Q: What surface does this minibinder cover on its target, a leucine-rich repeat protein from Rubripirellula lacrimiformis, present as two copies?

Target: MNKSQRLRYLASAIEGSGAKANDAYGIDAHESQLADRHVVALAGWADLQFLIANFSRITNFSLPLICEFGRLTDLAIGGTRITDSAIRSAKFPDSITHLSLSDIPLTESSVENIR

Starting binder: MLFSGEYLFLIVKKLDDGKIIIIFVKDGKLKVRIGDKEYEATEDDDYFYLENDKGEKIKISIDYLMSDYDKRWLRRILKRLRR

A model of the two together, with the target as the first chain:
């Protein structure tokens, strides 16, 4: 899939959310209407490298799907409906080098799961 | 069930050498962990100023560690805590 085709795929998956496909590998959805249905639509995209979803509408349902993006390096999910219990059980991909959990109250168990 | 404090802000940054830096707010205090060492932190617009209980001092660029989104949320959290 070439760059233009990837951008069209990403734009179609996030249509109506207010999120932007910044390039062929990333989604900027901060303070957007991005919801679980858009994450489901993205599930066929194996090459996603960054997802900036702070203060979007995603919930715990999306987190396992997000963790299946095996090339994801940057993930921000603070200020969403994702909670400590989902973070505590999540299997974050080893590719992540930047994880932002701003404005989610976390217990020590979740912090230990992230390290 | 036994913890009284919560982590209200947490950034995990993994460096190329495998070292992990964690920037967080817990129990009303901004802290940074670098590897197994933990520092109290203060900040200006450009830098974190880290100091541990042995008097070791480190200055590190905020832009190196966090995005503009992270900076905005840290500012909100700290404003709420420092009222």
């Amino acid at each position: 899939m070439n760059k233009s085709q990837r951008l069209r795929y990403l734009a179609s998956a996030i249509e109506g959310s207010g999120a932007k496909a910044n390039d062929a590998y990333g989604i900027d959805a901060h303070e957007s209407q991005l919801a679980d249905r858009h994450v489901v639509a993205l599930a066929g995209w194996a090459d996603l490298q960054f997802l900036i979803a702070n203060f979007s509408r995603i919930t715990n349902f999306s987190l396992p799907l997000i963790c299946e993006f095996g090339r994801l390096t940057d993930l921000a999910i603070g200020g969403t409906r994702i909670t400590d219990s989902a973070i505590r059980s999540a299997k974050f991909p080893d590719s992540i080098t930047h994880l932002s959990l701003s404005d989610i109250p976390l217990t020590e168990s979740s912090v230990e799961n992230i390290r | 069930m036994l913890f009284s404090g919560e982590y209200l802000f947490l950034i995990v940054k993994k460096l190329d050498d495998g070292k992990i830096i964690i920037i967080f707010v817990k129990d009303g205090k901004l802290k940074v962990r670098i590897g197994d060492k933990e520092y109290e932190a203060t900040e200006d617009d450009d830098y974190f100023y880290l100091e541990n209980d042995k008097g070791e001092k480190i200055k590190i660029s905020i832009d190196y560690l966090m995005s503009d989104y992270d900076k905005r949320w840290l500012r909100r959290i700290l404003k709420r805590l420092r009222r």

A: The binder's first strand and preceding loop pair with the target's backbone between Thr97 and Leu106, while its helix covers the face bearing target His30, Phe55 and Ser102. All structures and outcomes here are computed, not measured, and real binding may differ.

Q: What does the binder substitution Ile11Val do?

A: Predicted stability is about unchanged. Either side chain rests against target Ser100 from the first strand, so the extra methyl group seems dispensable. The starting design remains the baseline, the best so far.

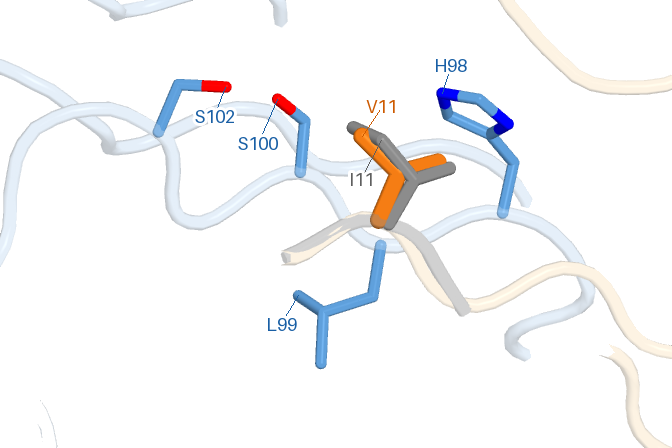
Ile11Val near target Ser100, with the old side chain gray, the new one orange and target residues blue. Each close-up shows one of several predicted models, with close polar atoms joined by dashes; the description keeps to bonds found in a majority of the models.

Q: And Tyr69Phe, in the helix?

A: It is predicted to be neutral and is not kept. Losing the hydroxyl removes a hydrogen bond to target His30, but the ring still lies against that residue and adds target Ile52, perhaps compensating.

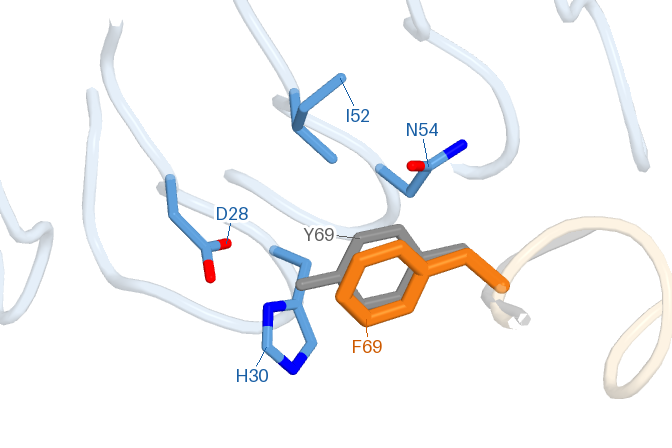
Tyr69Phe beside target His30 and Ile52.

Q: What about Leu10Ala with Ile77Val?

A: This mutant is predicted to destabilize the complex, and cannot be placed reliably. Binder Leu10 normally nestles against target Leu101, Leu106 and Val111, whereas Ile77, in the binder's helix, only grazes target Asp103. Lost leucine packing is the likelier cause, though neither substitution is isolated.

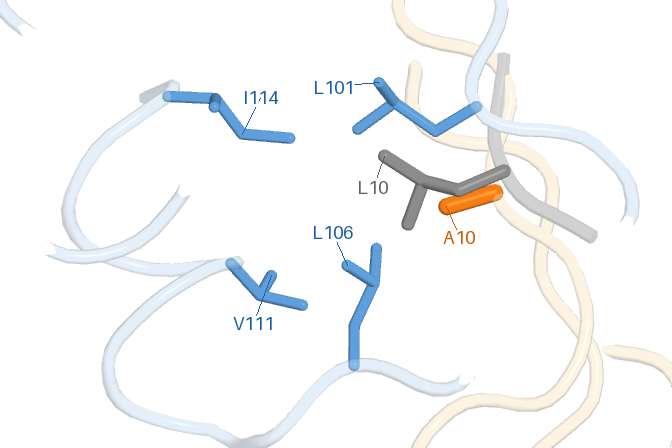
Leu10Ala among target Leu101, Leu106, Val111 and Ile114.

Q: How do Arg33Ile and Ile62Lys fare?

A: They are predicted to stabilize the complex, and both enter the baseline. Arg33, on the binder's third strand, sits near target Arg115; uncharged isoleucine just brushes it, plausibly relieving repulsion. Binder loop position 62 has no consistent target contact before or after.

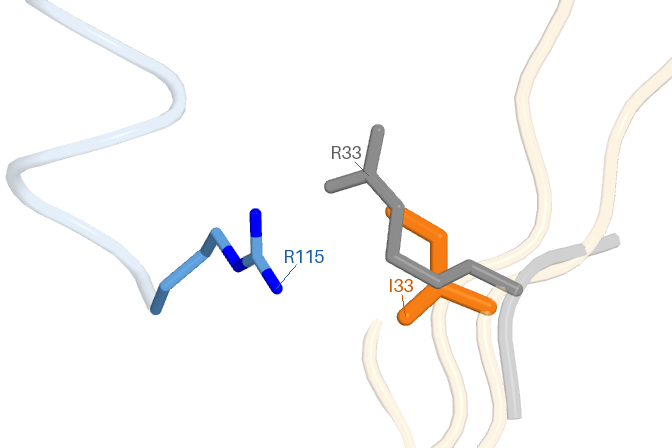
Arg33Ile beside target Arg115.

Q: And Tyr7Ile with Trp73Arg?

A: The pair is predicted to stabilize the complex and is carried forward. In the binder's loop, Ile7 keeps the backbone hydrogen bond to target Leu106 and packing along Leu106 to Glu108, but loses tyrosine's hydrogen bond to target Glu108 and contact with Val111.

In the helix, position 73 trades packing against target Phe55 and Ser102 for a salt bridge to Asp103, which binder Arg80 gives up. Binder Val12, Lys13 and Lys26 also gain packing, so the benefit may be distributed.

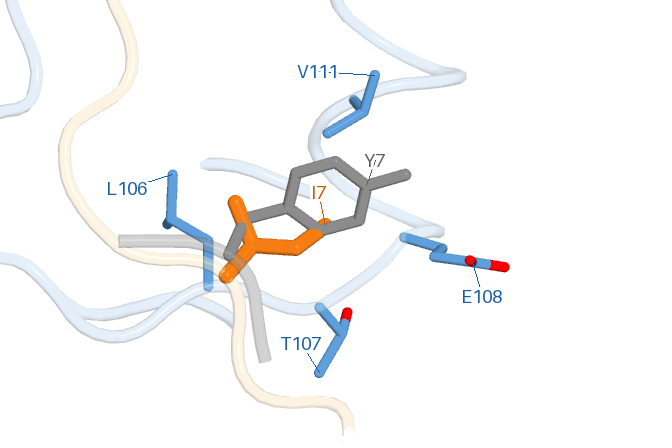
Tyr7Ile beside target Leu106, Thr107, Glu108 and Val111.

Q: What comes of Leu8Phe with Phe9Leu?

A: Predicted stability stays about level, so the baseline stands. Binder Leu8 has no persistent contact by now, and phenylalanine there reaches target Pro105. Meanwhile, the smaller Leu9 loses most of the contact with target Ser102, possibly cancelling a gain.

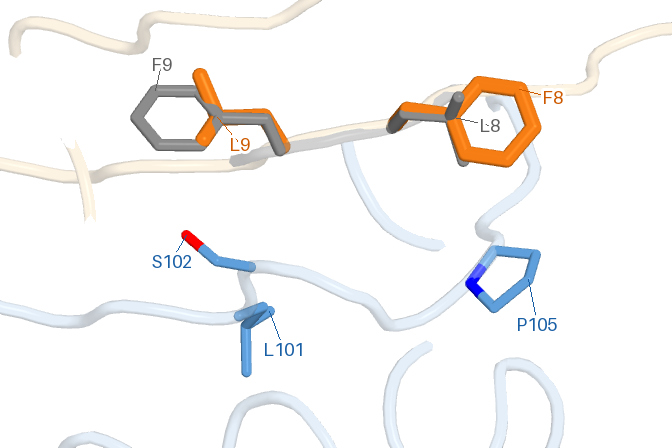
Leu8Phe and Phe9Leu near target Ser102 and Pro105.

Q: And Val12Asn with Lys13Pro?

A: These are predicted to destabilize the complex greatly, leaving no dependable binding arrangement. Binder Val12 pairs with the backbone of target Leu99 and touches Leu99 and Ile114, while binder Lys13 hydrogen-bonds to target His98. Asparagine brings polarity to a greasy site and proline can distort a strand; either could contribute.

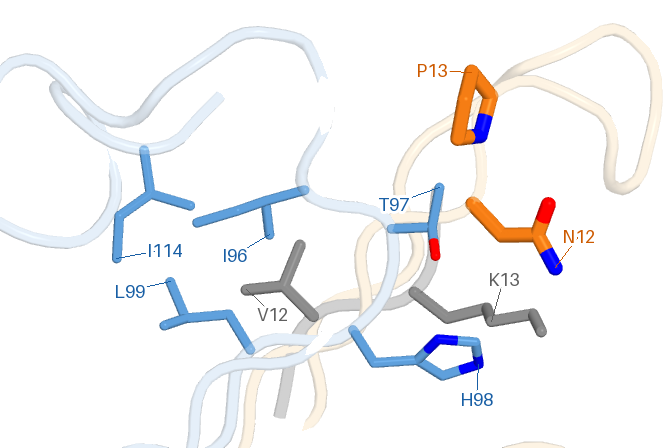
Val12Asn and Lys13Pro laid onto the baseline's pose, near target His98, Leu99 and Ile114.

Q: What about Leu8Lys with Ile22Val?

A: The mutant is predicted to destabilize the complex. Lys8 gains a backbone hydrogen bond to target Asp103, and second-strand position 22 still skims target Val111 and Arg115. Binder Lys13 loses packing against target His98, but these contacts offer no clear explanation.

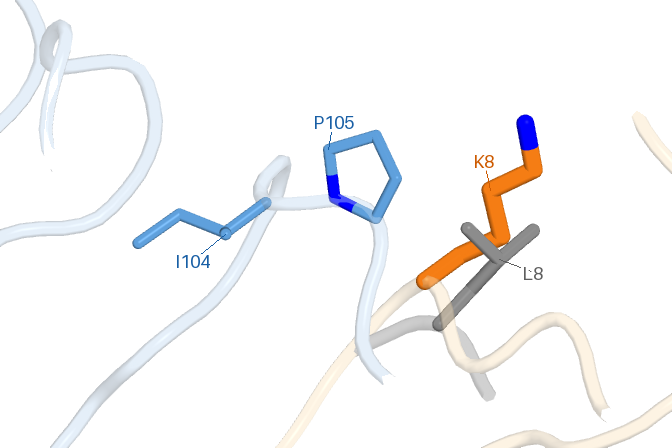
Leu8Lys near target Ile104 and Pro105.

Q: What does Lys13Pro do alone?

A: It is predicted to destabilize the complex, though less than with Val12Asn. The hydrogen bond to target His98 disappears, and binder Leu10 loses contact with target Val111, suggesting that proline disturbs the strand beyond its own position.

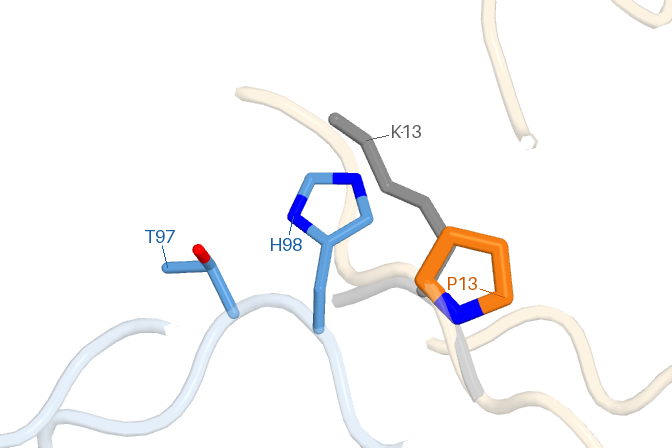
Lys13Pro beside target Thr97 and His98.

Q: And Lys13Tyr with Lys14Gly?

A: Together they are predicted to destabilize the complex severely. Tyrosine hardly reaches target His98. Glycine keeps the backbone pairing with target Thr97, but loses lysine's packing there and its hydrogen bond to the backbone of target Asp94. It may also loosen the strand.

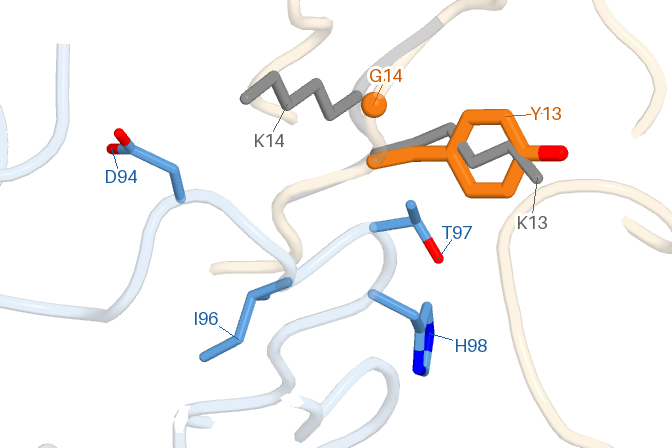
Lys13Tyr and Lys14Gly near target Asp94, Thr97 and His98.

Q: How about Lys13Leu with Ile22Tyr?

A: A large destabilization is predicted. Leucine touches target His98 without hydrogen bonding, and tyrosine settles against target Val111. Binder Ile7, Leu10 and Val12 all lose some packing, so the bulky ring may be crowding the paired strand.

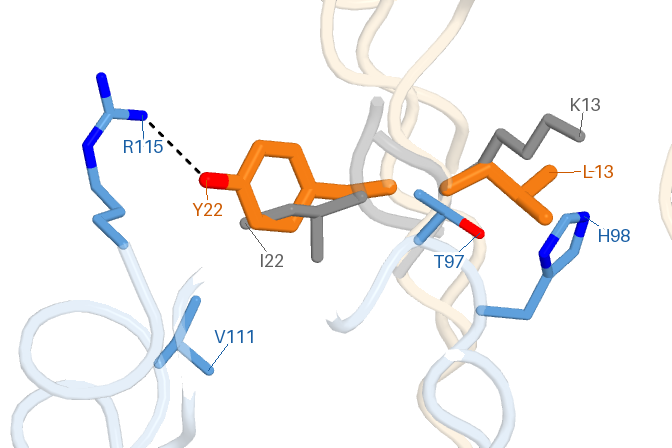
Lys13Leu and Ile22Tyr near target His98, Val111 and Arg115.

Q: What does Leu8Pro do?

A: It is predicted to stabilize the complex greatly and joins the baseline. Pro8 makes the backbone hydrogen bond to target Asp103 that Leu8 has at the start but later lacks, and binder Asp70 regains a hydrogen bond to target His98. Lys8 makes the same backbone bond, so proline's advantage may lie in holding the loop in a suitable shape.

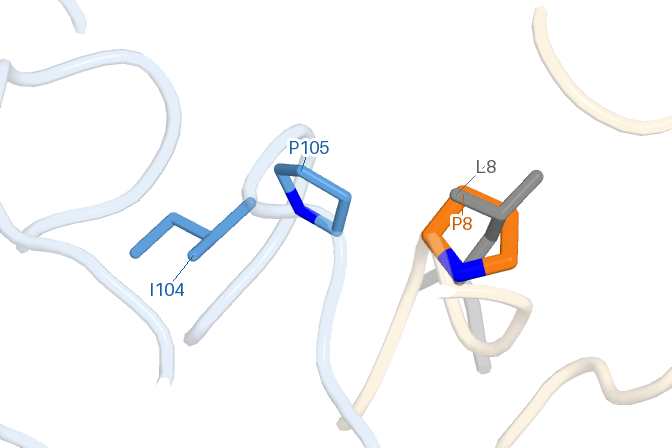
Leu8Pro near target Ile104 and Pro105.

Q: And Val12Leu with Lys14Tyr?

A: This pair is predicted to destabilize the complex. Leucine keeps valine's contacts with target Leu99 and Ile114. Tyrosine stays against target Thr97 but drops the hydrogen bond to Asp94, and binder Asp70 loses its bond to target His98. Those polar losses may be responsible.

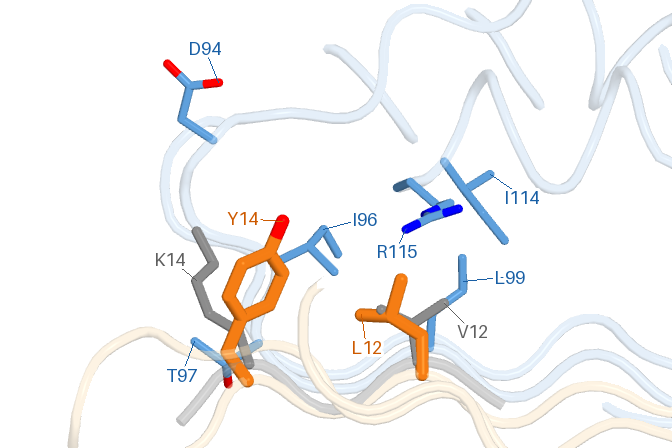
Val12Leu and Lys14Tyr near target Asp94, Thr97, Leu99 and Ile114.

Q: What about Lys26Leu, on the second strand?

A: Little change in stability is predicted, and lysine stays. Leucine still lies against target Glu108 but cannot form the salt bridge. A new one between binder Glu38 and target Arg115 may offset that.

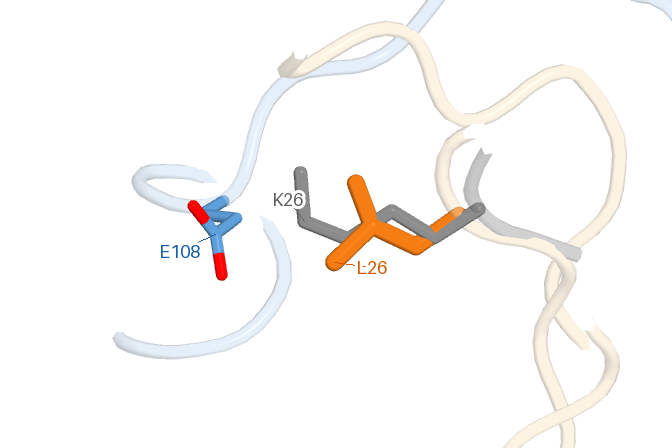
Lys26Leu beside target Glu108.

Q: How do Phe9His and Val12Ile fare?

A: They are predicted to destabilize the complex sharply, and the binder's placement becomes uncertain. Histidine is more polar than the ring that covers target Ser102, and isoleucine adds bulk where valine meets target Leu99 and Ile114. Which matters more is unresolved.

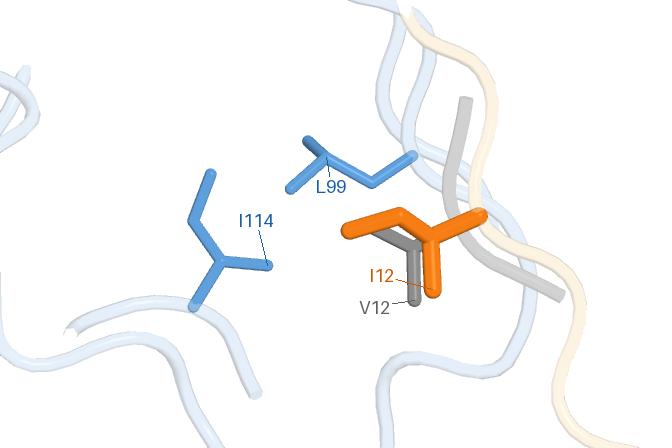
Val12Ile beside target Leu99 and Ile114.

Q: And Phe9Gln with Leu10Phe?

A: Strong destabilization is predicted here too, with no trustworthy docked structure. Glutamine removes the ring over target Ser102, while phenylalanine may overfill leucine's place among target Leu101, Leu106, Val111 and Ile114.

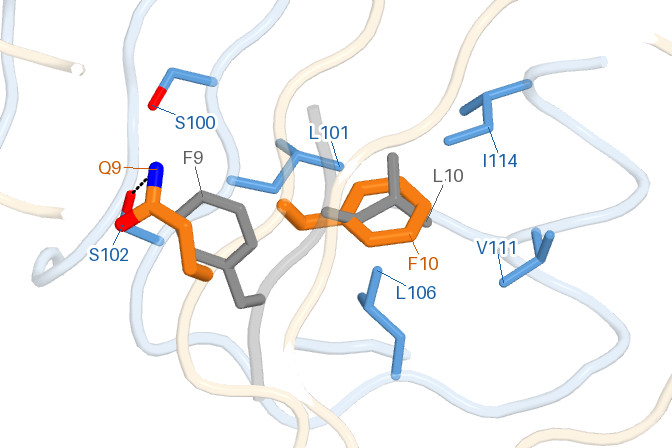
Phe9Gln and Leu10Phe near target Leu101, Ser102, Leu106 and Val111.

Q: What about Lys13Ile with Arg73Gly?

A: The complex is predicted to be about as stable, so neither is adopted. Binder position 13 only grazes the target either way. Arg73 by now lies against target Phe55 and Ser102 besides bridging to Asp103, and glycine loses nearly all of that. New contacts from binder Ile11 to target His98, and from binder Tyr69 to target Asp28 and Ile52, may compensate.

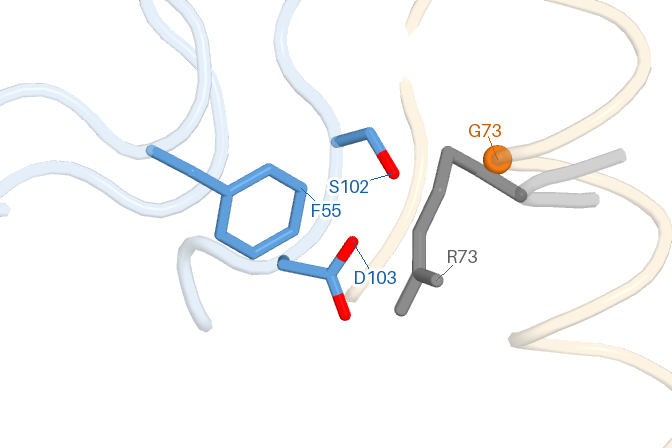
Arg73Gly near target Phe55, Ser102 and Asp103.

Q: Which design comes out best overall?

A: The one carrying Tyr7Ile, Leu8Pro, Arg33Ile, Ile62Lys and Trp73Arg, predicted to form a far more stable complex than the starting binder.

Its sequence: MLFSGEIPFLIVKKLDDGKIIIIFVKDGKLKVIIGDKEYEATEDDDYFYLENDKGEKIKISKDYLMSDYDKRRLRRILKRLRR

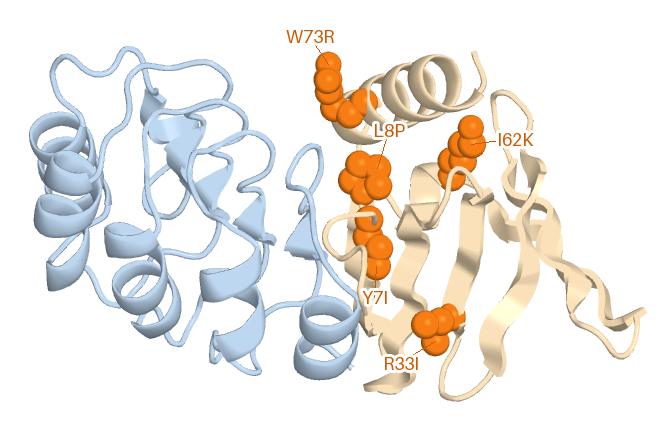
The whole final complex, target pale blue and binder pale orange, with side chains that differ from the start as orange spheres.

Q: What does this target want from a binder?

A: The predictions favor a strand paired with the target's backbone through binder positions 10, 12 and 14, entered from a loop with isoleucine at 7 and proline at 8. Only the proline's benefit is isolated. They favor Leu10 and Val12 against the target's hydrophobic patch, Phe9 over target Ser102, Lys14 reaching target Asp94, and an uncharged residue at 33 beside target Arg115, although this evidence comes from paired substitutions.

The binder's helix adds contacts through Tyr69, Asp70 and Arg73, with 69 and 73 appearing tolerant of change, like 11 and 26. The predictions disfavor proline within the strand at 13, along with mutants that resize Leu10, make Val12 polar or larger, put a polar residue at 9, replace Lys14 or add bulk at 22.